Researcher: An isoleucine in a loop of the target, an ASCH domain-containing protein from Bacillota, meets both CDR2 and CDR3 of our nanobody. Each chain is numbered sequentially, without an antibody numbering scheme.

Target: MFALNFQSSHHEELLQSRIKNCTVRLGDLREVYAENSLVWITFGKKLSPRKKMYQAIIDKIHIKKFSQLTAEDLVHQNPTITTTEELIKFFETLYAKSISPNDIVSVIYFSEVLGE

Starting nanobody: QVQLQESGGGLVQPGGSLRLSCAASGSISSLYGVGWYRQPPGKQREWVATISSNGRTLYADSVKGRFAISRDNAKNTVYLQMNDLKPEDTAVYYCNALRKYSTSWGQGTQVTVSS

Backbone model:
Amino acid sequence: MFALNFQSSHHEELLQSRIKNCTVRLGDLREVYAENSLVWITFGKKLSPRKKMYQAIIDKIHIKKFSQLTAEDLVHQNPTITTTEELIKFFETLYAKSISPNDIVSVIYFSEVLGE
Amino acid sequence: QVQLQESGGGLVQPGGSLRLSCAASGSISSLYGVGWYRQPPGKQREWVATISSNGRTLYADSVKGRFAISRDNAKNTVYLQMNDLKPEDTAVYYCNALRKYSTSWGQGTQVTVSS
Repeated sequence: MFALNFQSSHHEELLQSRIKNCTVRLGDLREVYAENSLVWITFGKKLSPRKKMYQAIIDKIHIKKFSQLTAEDLVHQNPTITTTEELIKFFETLYAKSISPNDIVSVIYFSEVLGE
Repeated sequence: QVQLQESGGGLVQPGGSLRLSCAASGSISSLYGVGWYRQPPGKQREWVATISSNGRTLYADSVKGRFAISRDNAKNTVYLQMNDLKPEDTAVYYCNALRKYSTSWGQGTQVTVSS
């Protein structure tokens, strides 16, 4: 079972609240993640142990350019980022490189697997 | 297709209080969350606060300790209690309902903080 790992304490809060049900990742990640597969939602910074938060199923994976991200994608990914331009700046800092609106991202929607 | 209707905006002096309401046309207990956003004059829309389906609340740093978000599932209404208002809080306030793959926005309600 693969994992979706998150490093920011703000993301951890959003995941604990279950508000965040979407993550945007640089590149085409369909080799790693598949729709309808189970993943762990994990939290941990680099060089730290990762803690399992909950299991999720991947509901949808969309391959888009940054310029094709919708307001709905942004709100579900992180409600505090309201424009694609803000997200690009965040990614430029995160990856320490220039990001174009034409660069490809994987938009991954997921839902918690509940014990019903 | 949740319809949202904000109310409670108005003119208030610095240091005053307002309570905003966001009435939903359907059950809010099944939503992923309900949030408040605001758009100050000449600026982009910014996030203010969110209450999740499991009752957790999150706030922007600029409003922590002054604003409180809450909900009443029986009335399908979310509230934003705004205390110690400052001129910087002047904006159109929008309610936003998060569904699994979609969002819904209200029409907005104006809050003006001016002496």

Modeller: That isoleucine is the target's Ile19. All structures and outcomes here are computed, and none has been confirmed by experiment. Each trial makes a substitution in the reference, the best design so far.

Researcher: Suppose I claim that L98R, in CDR3, would impair recognition of the target. True?

Modeller: True, recognition is predicted to suffer. The binder's Leu98 rests against the target's Ile19, Val75 and His76, and with arginine no reliable binding arrangement emerges. A charge probably sits badly on this largely nonpolar patch.

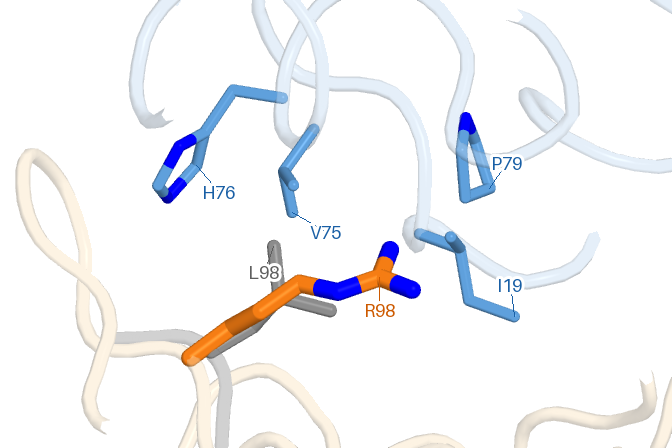
L98R near the target's Ile19, Val75, His76 and Pro79, with the old side chain gray, the new one orange and target residues blue. The close-ups each come from a single predicted structure, whose polar contacts are dashed; the description keeps to bonds found in a majority of the models.

Researcher: Does the S102D variant hold on to the target more tightly?

Modeller: Seemingly not; its predicted grip stays similar, and the reference stands. In CDR3, Ser102 makes a backbone hydrogen bond to the target's His76, whereas aspartate only grazes His76 and Glu72. That bond appears dispensable.

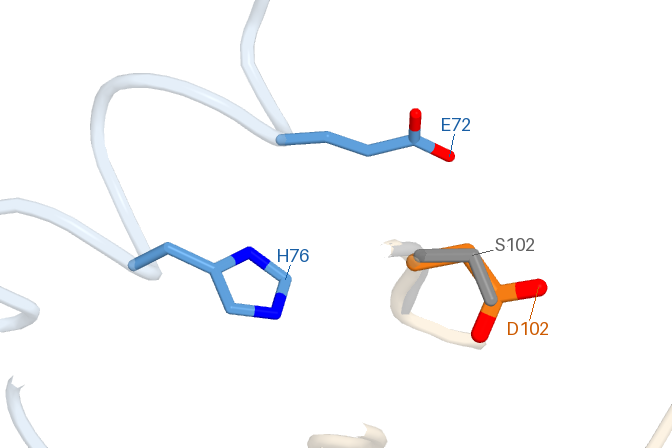
S102D beside the target's Glu72 and His76.

Researcher: Summarise the binding consequence of L58S, in CDR2.

Modeller: Reduced binding is predicted. Leu58 lies against the target's helical Glu13 and Leu14, and the serine variant has no dependable placement. Serine is presumably too small and polar to cover that surface.

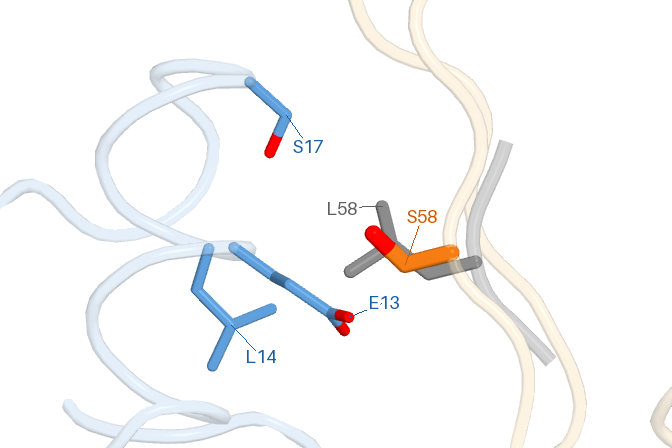
L58S with the target's Glu13, Leu14 and Ser17.

Researcher: Y32N, in CDR1, would impair recognition. True?

Modeller: Not true; predicted recognition stays steady, and the reference is unchanged. Tyr32 leans on the target's Asn21, while asparagine just brushes Arg18, Ile19 and Asn21. The binder's Arg56 also loses its hydrogen bond to the target's Gln16. Neither that bond nor the ring seems essential.

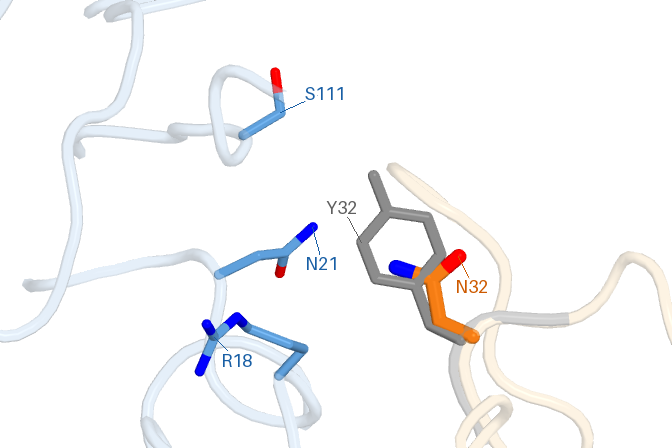
Y32N with the target's Arg18, Asn21 and Ser111.

Researcher: Does the T103I variant hold on more tightly?

Modeller: Seemingly yes, by the prediction, and it becomes the reference. Threonine and isoleucine at this CDR3 position both contact Glu72 and Val75 on a target helix. Replacing a hydroxyl with more hydrocarbon plausibly gives a better fit against the valine and the glutamate's nonpolar stem.

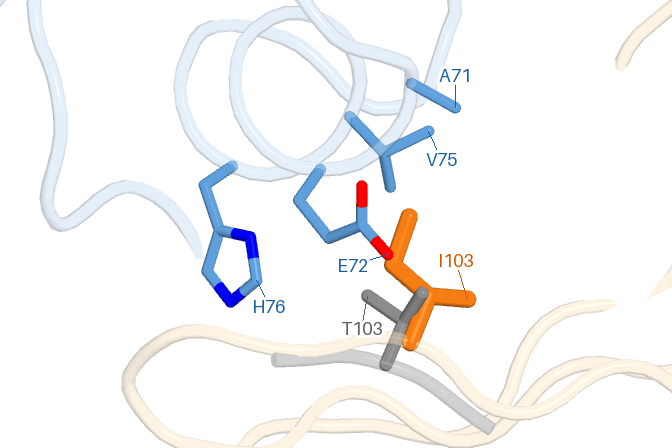
T103I beside the target's Ala71, Glu72, Val75 and His76.

Researcher: What does Y101R, also in CDR3, mean for binding?

Modeller: Greatly reduced binding is expected. Tyr101 hydrogen-bonds to the target's Asp59 and lies against Lys60 and Tyr109, all on strands. Arginine yields no trustworthy complex. Although it could in principle pair with Asp59, it may be repelled by Lys60 and pack less well than a ring.

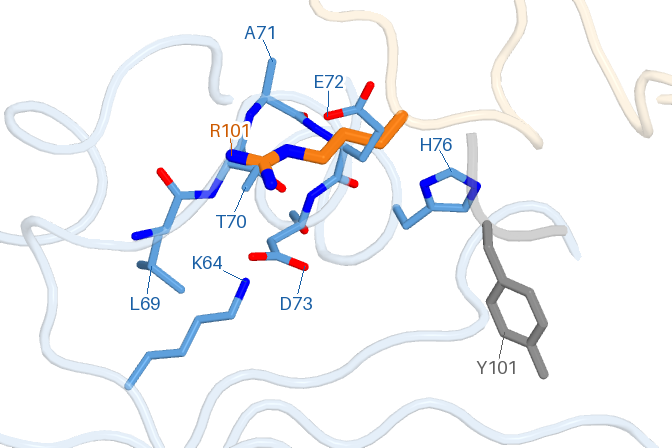
Y101R overlaid on the earlier pose, with target residues including Lys64, Glu72, Asp73 and His76.

Researcher: Y101D would impair recognition. True?

Modeller: True, and severely so in the prediction. No convincing arrangement replaces the tyrosine's contacts with the target's Asp59, Lys60 and Tyr109. Since either charge fares badly, losing the broad, uncharged ring is a likely common cause.

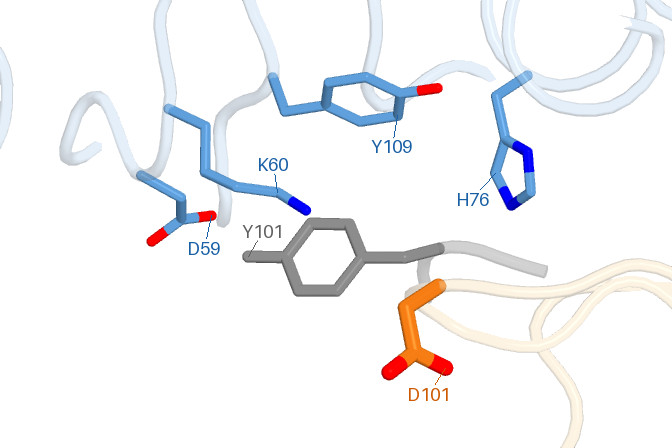
Y101D overlaid on the earlier pose, with the target's Asp59, Lys60, His76 and Tyr109.

Researcher: Does the T50K variant grip the target more tightly?

Modeller: Seemingly not; its modelled grip loosens sharply. Thr50, in CDR2, sits against the target's Ile19, and the lysine variant cannot be placed with confidence. A long, charged side chain probably has neither room nor a partner there.

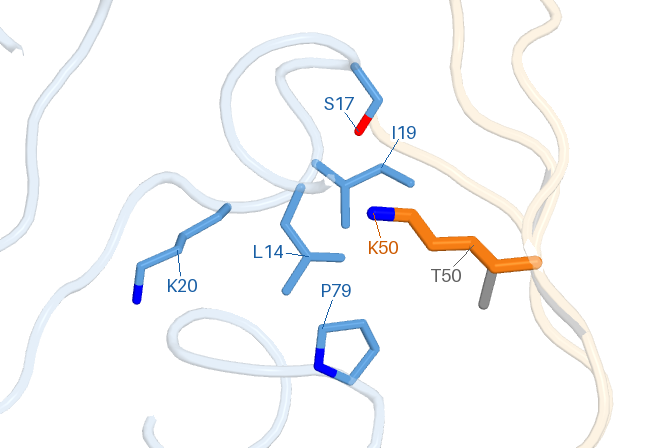
T50K overlaid on the earlier pose, with the target's Leu14, Ser17, Ile19, Lys20 and Pro79.

Researcher: Summarise the consequence of K100P for binding.

Modeller: Much weaker binding is predicted. Lys100, in CDR3, forms a salt bridge with the target's Asp59 and backbone hydrogen bonds to Asn21 and His76. Proline gives no credible complex. It removes the charge and the backbone NH while constraining the loop, and any of these could be responsible.

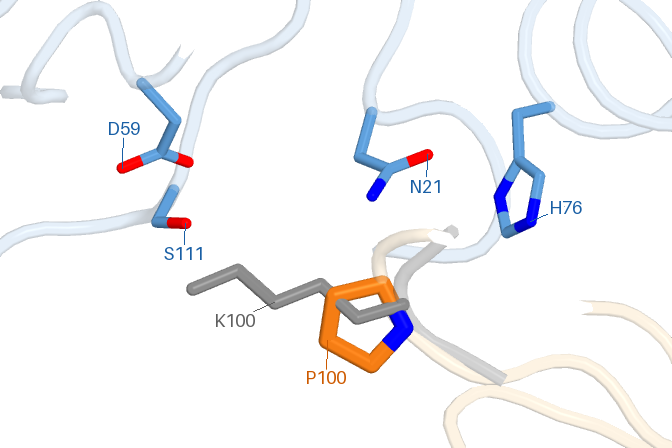
K100P among the target's Asn21, Asp59, His76 and Ser111.

Researcher: L98K would impair recognition. True?

Modeller: True, predicted recognition is badly impaired. In the current reference Leu98 contacts the target's Val75, and lysine leaves the binding arrangement uncertain. Together with the arginine result, this suggests the spot resists a positive charge.

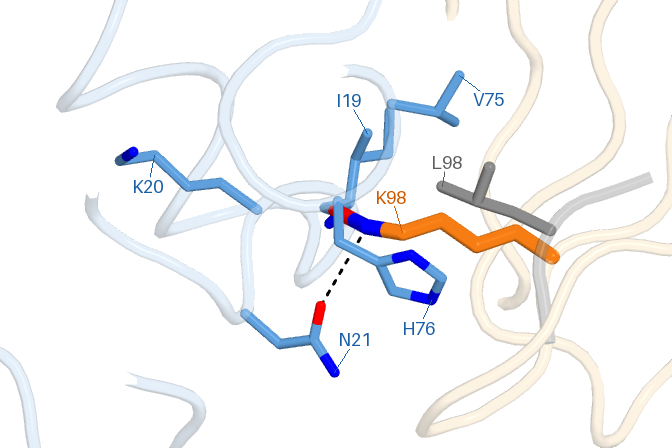
L98K with the target's Ile19, Lys20, Asn21, Val75 and His76.

Researcher: Does the S102L variant hold on more tightly?

Modeller: Seemingly not; its computed grip is far looser. Ser102 now only skims the target's Glu72 and His76, yet leucine gives no reliable pose. Such faint contacts don't explain the loss. Aspartate was tolerated on the starting design, so nonpolar bulk may be the trouble.

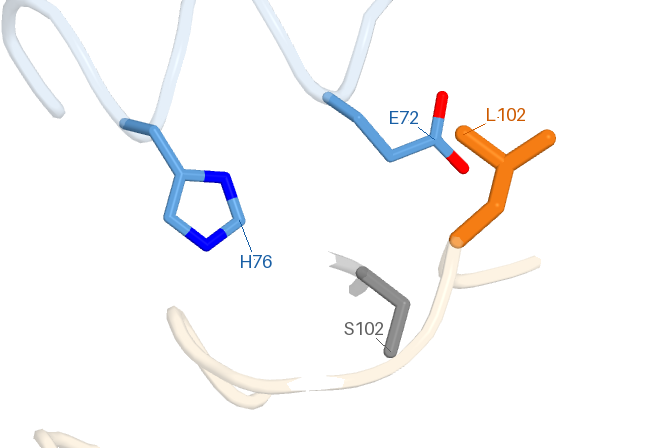
S102L overlaid on the earlier pose, beside the target's Glu72 and His76.

Researcher: What is the binding consequence of Y101F?

Modeller: Enhanced binding is predicted, so the reference now carries Y101F/T103I. Phenylalanine gives up the hydrogen bond to the target's Asp59 but nestles against Asp59, Lys60 and Tyr109. The ring appears to be what matters, and the hydroxyl's bond may not repay the cost of shedding its water.

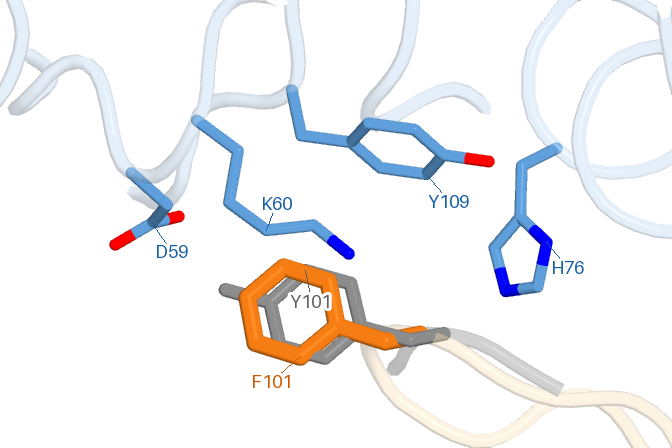
Y101F with the target's Asp59, Lys60, His76 and Tyr109.

Researcher: N96Q, at the base of CDR3, would impair recognition. True?

Modeller: Not true; recognition is predicted to improve, and N96Q joins the reference. Both amides scarcely reach the target's Val75. Elsewhere, the binder's Leu98 shifts from Val75 to Ile19, and its framework Tyr37 loses a hydrogen bond to the backbone of the target's Pro79. The loop may settle differently, but the contacts give no clear explanation.

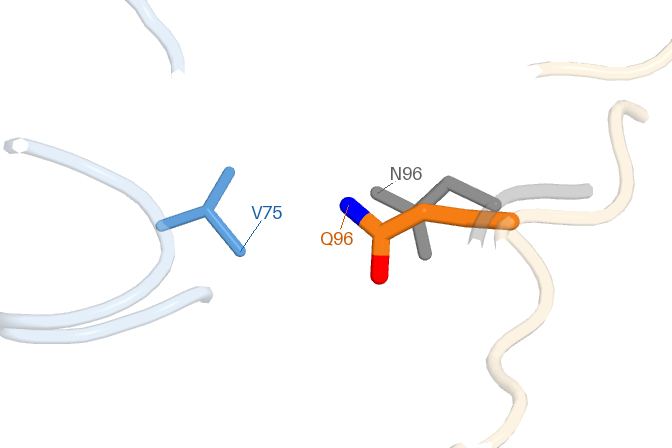
N96Q near the target's Val75.

Researcher: Does the Y32Q variant hold on more tightly?

Modeller: Seemingly yes; the modelled grip strengthens, and this substitution is kept too. Where tyrosine lay against the target's Asn21, glutamine hydrogen-bonds to the backbone of Arg18 and Ile19. The binder's Leu58 also gains contact with Leu14, and its Lys100 a hydrogen bond to Ser111. Glutamine is one carbon longer than the asparagine tried earlier, which may let it reach the target's backbone, although the two trials start from different references.

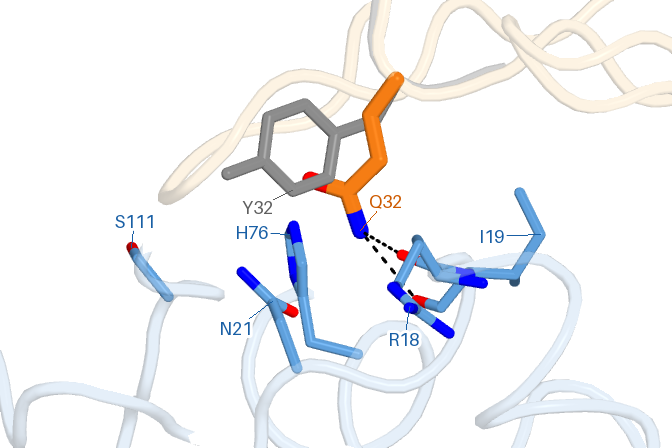
Y32Q with the target's Arg18, Ile19, Asn21, His76 and Ser111.

Researcher: Summarise the binding consequence of F101H.

Modeller: Reduced binding is expected, so phenylalanine stays. Histidine keeps the contacts with the target's Asp59, Lys60 and Tyr109, while the binder's Leu58 loses touch with Leu14. A smaller, more polar ring probably covers the strand surface less well.

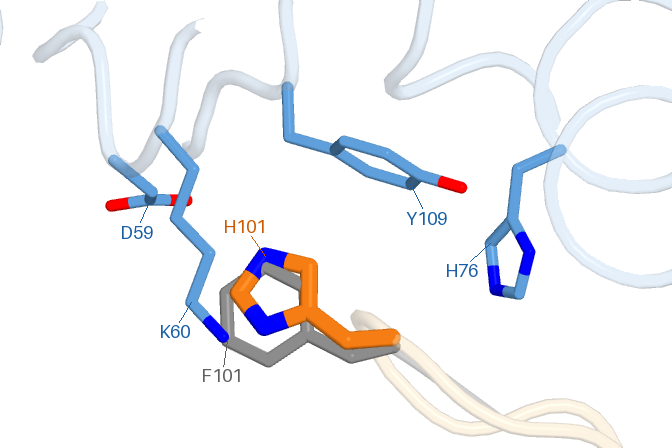
F101H with the target's Asp59, Lys60, His76 and Tyr109.

Researcher: T50F would impair recognition. True?

Modeller: True, the predicted impairment is large. Phenylalanine retains threonine's contact with the target's Ile19 and also reaches Pro79, so touching more residues is no guarantee of a gain. With lysine also faring badly, limited space is the likeliest reason.

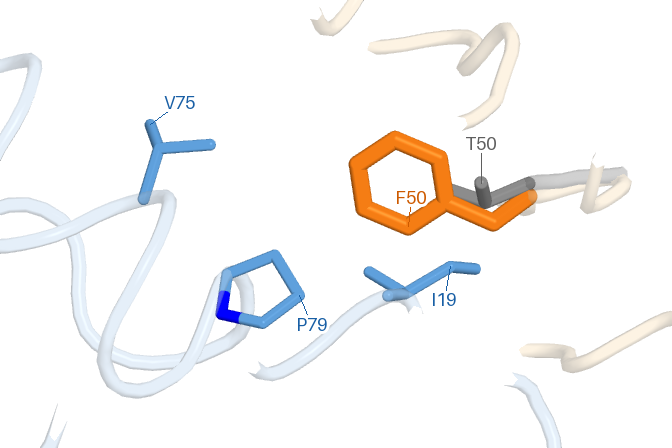
T50F with the target's Ile19, Val75 and Pro79.

Researcher: Which design comes out best overall?

Modeller: The one carrying Y32Q/N96Q/Y101F/T103I. It is predicted to bind far better than the starting nanobody, and its interface is modelled with confidence.

Final nanobody: QVQLQESGGGLVQPGGSLRLSCAASGSISSLQGVGWYRQPPGKQREWVATISSNGRTLYADSVKGRFAISRDNAKNTVYLQMNDLKPEDTAVYYCQALRKFSISWGQGTQVTVSS

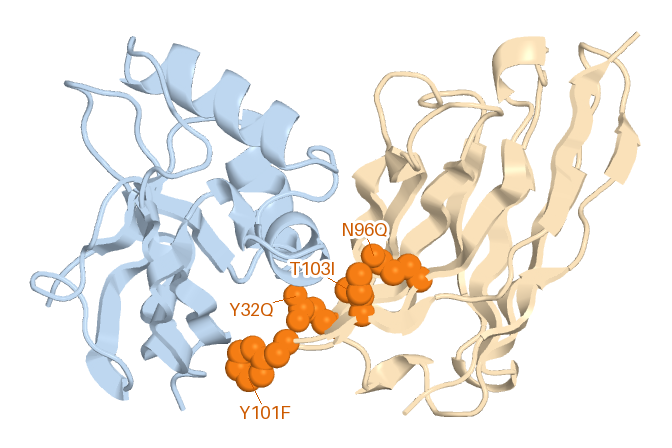
The whole final complex, with the target pale blue, the binder pale orange and the side chains that differ from the start as orange spheres.

Researcher: What does this target want from a binder?

Modeller: Around the target's Ile19, the predictions favor uncharged side chains of modest size: a compact threonine at binder position 50 and leucines at 58 and 98. Glutamine at 32 suits the backbone of that same target loop.

On the target's strands, they favor phenylalanine at 101 against Asp59, Lys60 and Tyr109. Beside it, Lys100 pairs with Asp59 and bonds to Asn21, His76 and Ser111. Along the target's Ala71, Glu72 and Val75, they favor isoleucine at 103, with a small polar residue at 102. Glutamine at 96 also helps, perhaps indirectly. The binder's Trp47, Ser52, Arg56 and Arg99 contact the target too, but no trial tests them.

The predictions argue against large side chains at 50, serine at 58, positive charge at 98, proline at 100, charged residues or histidine at 101, and leucine at 102.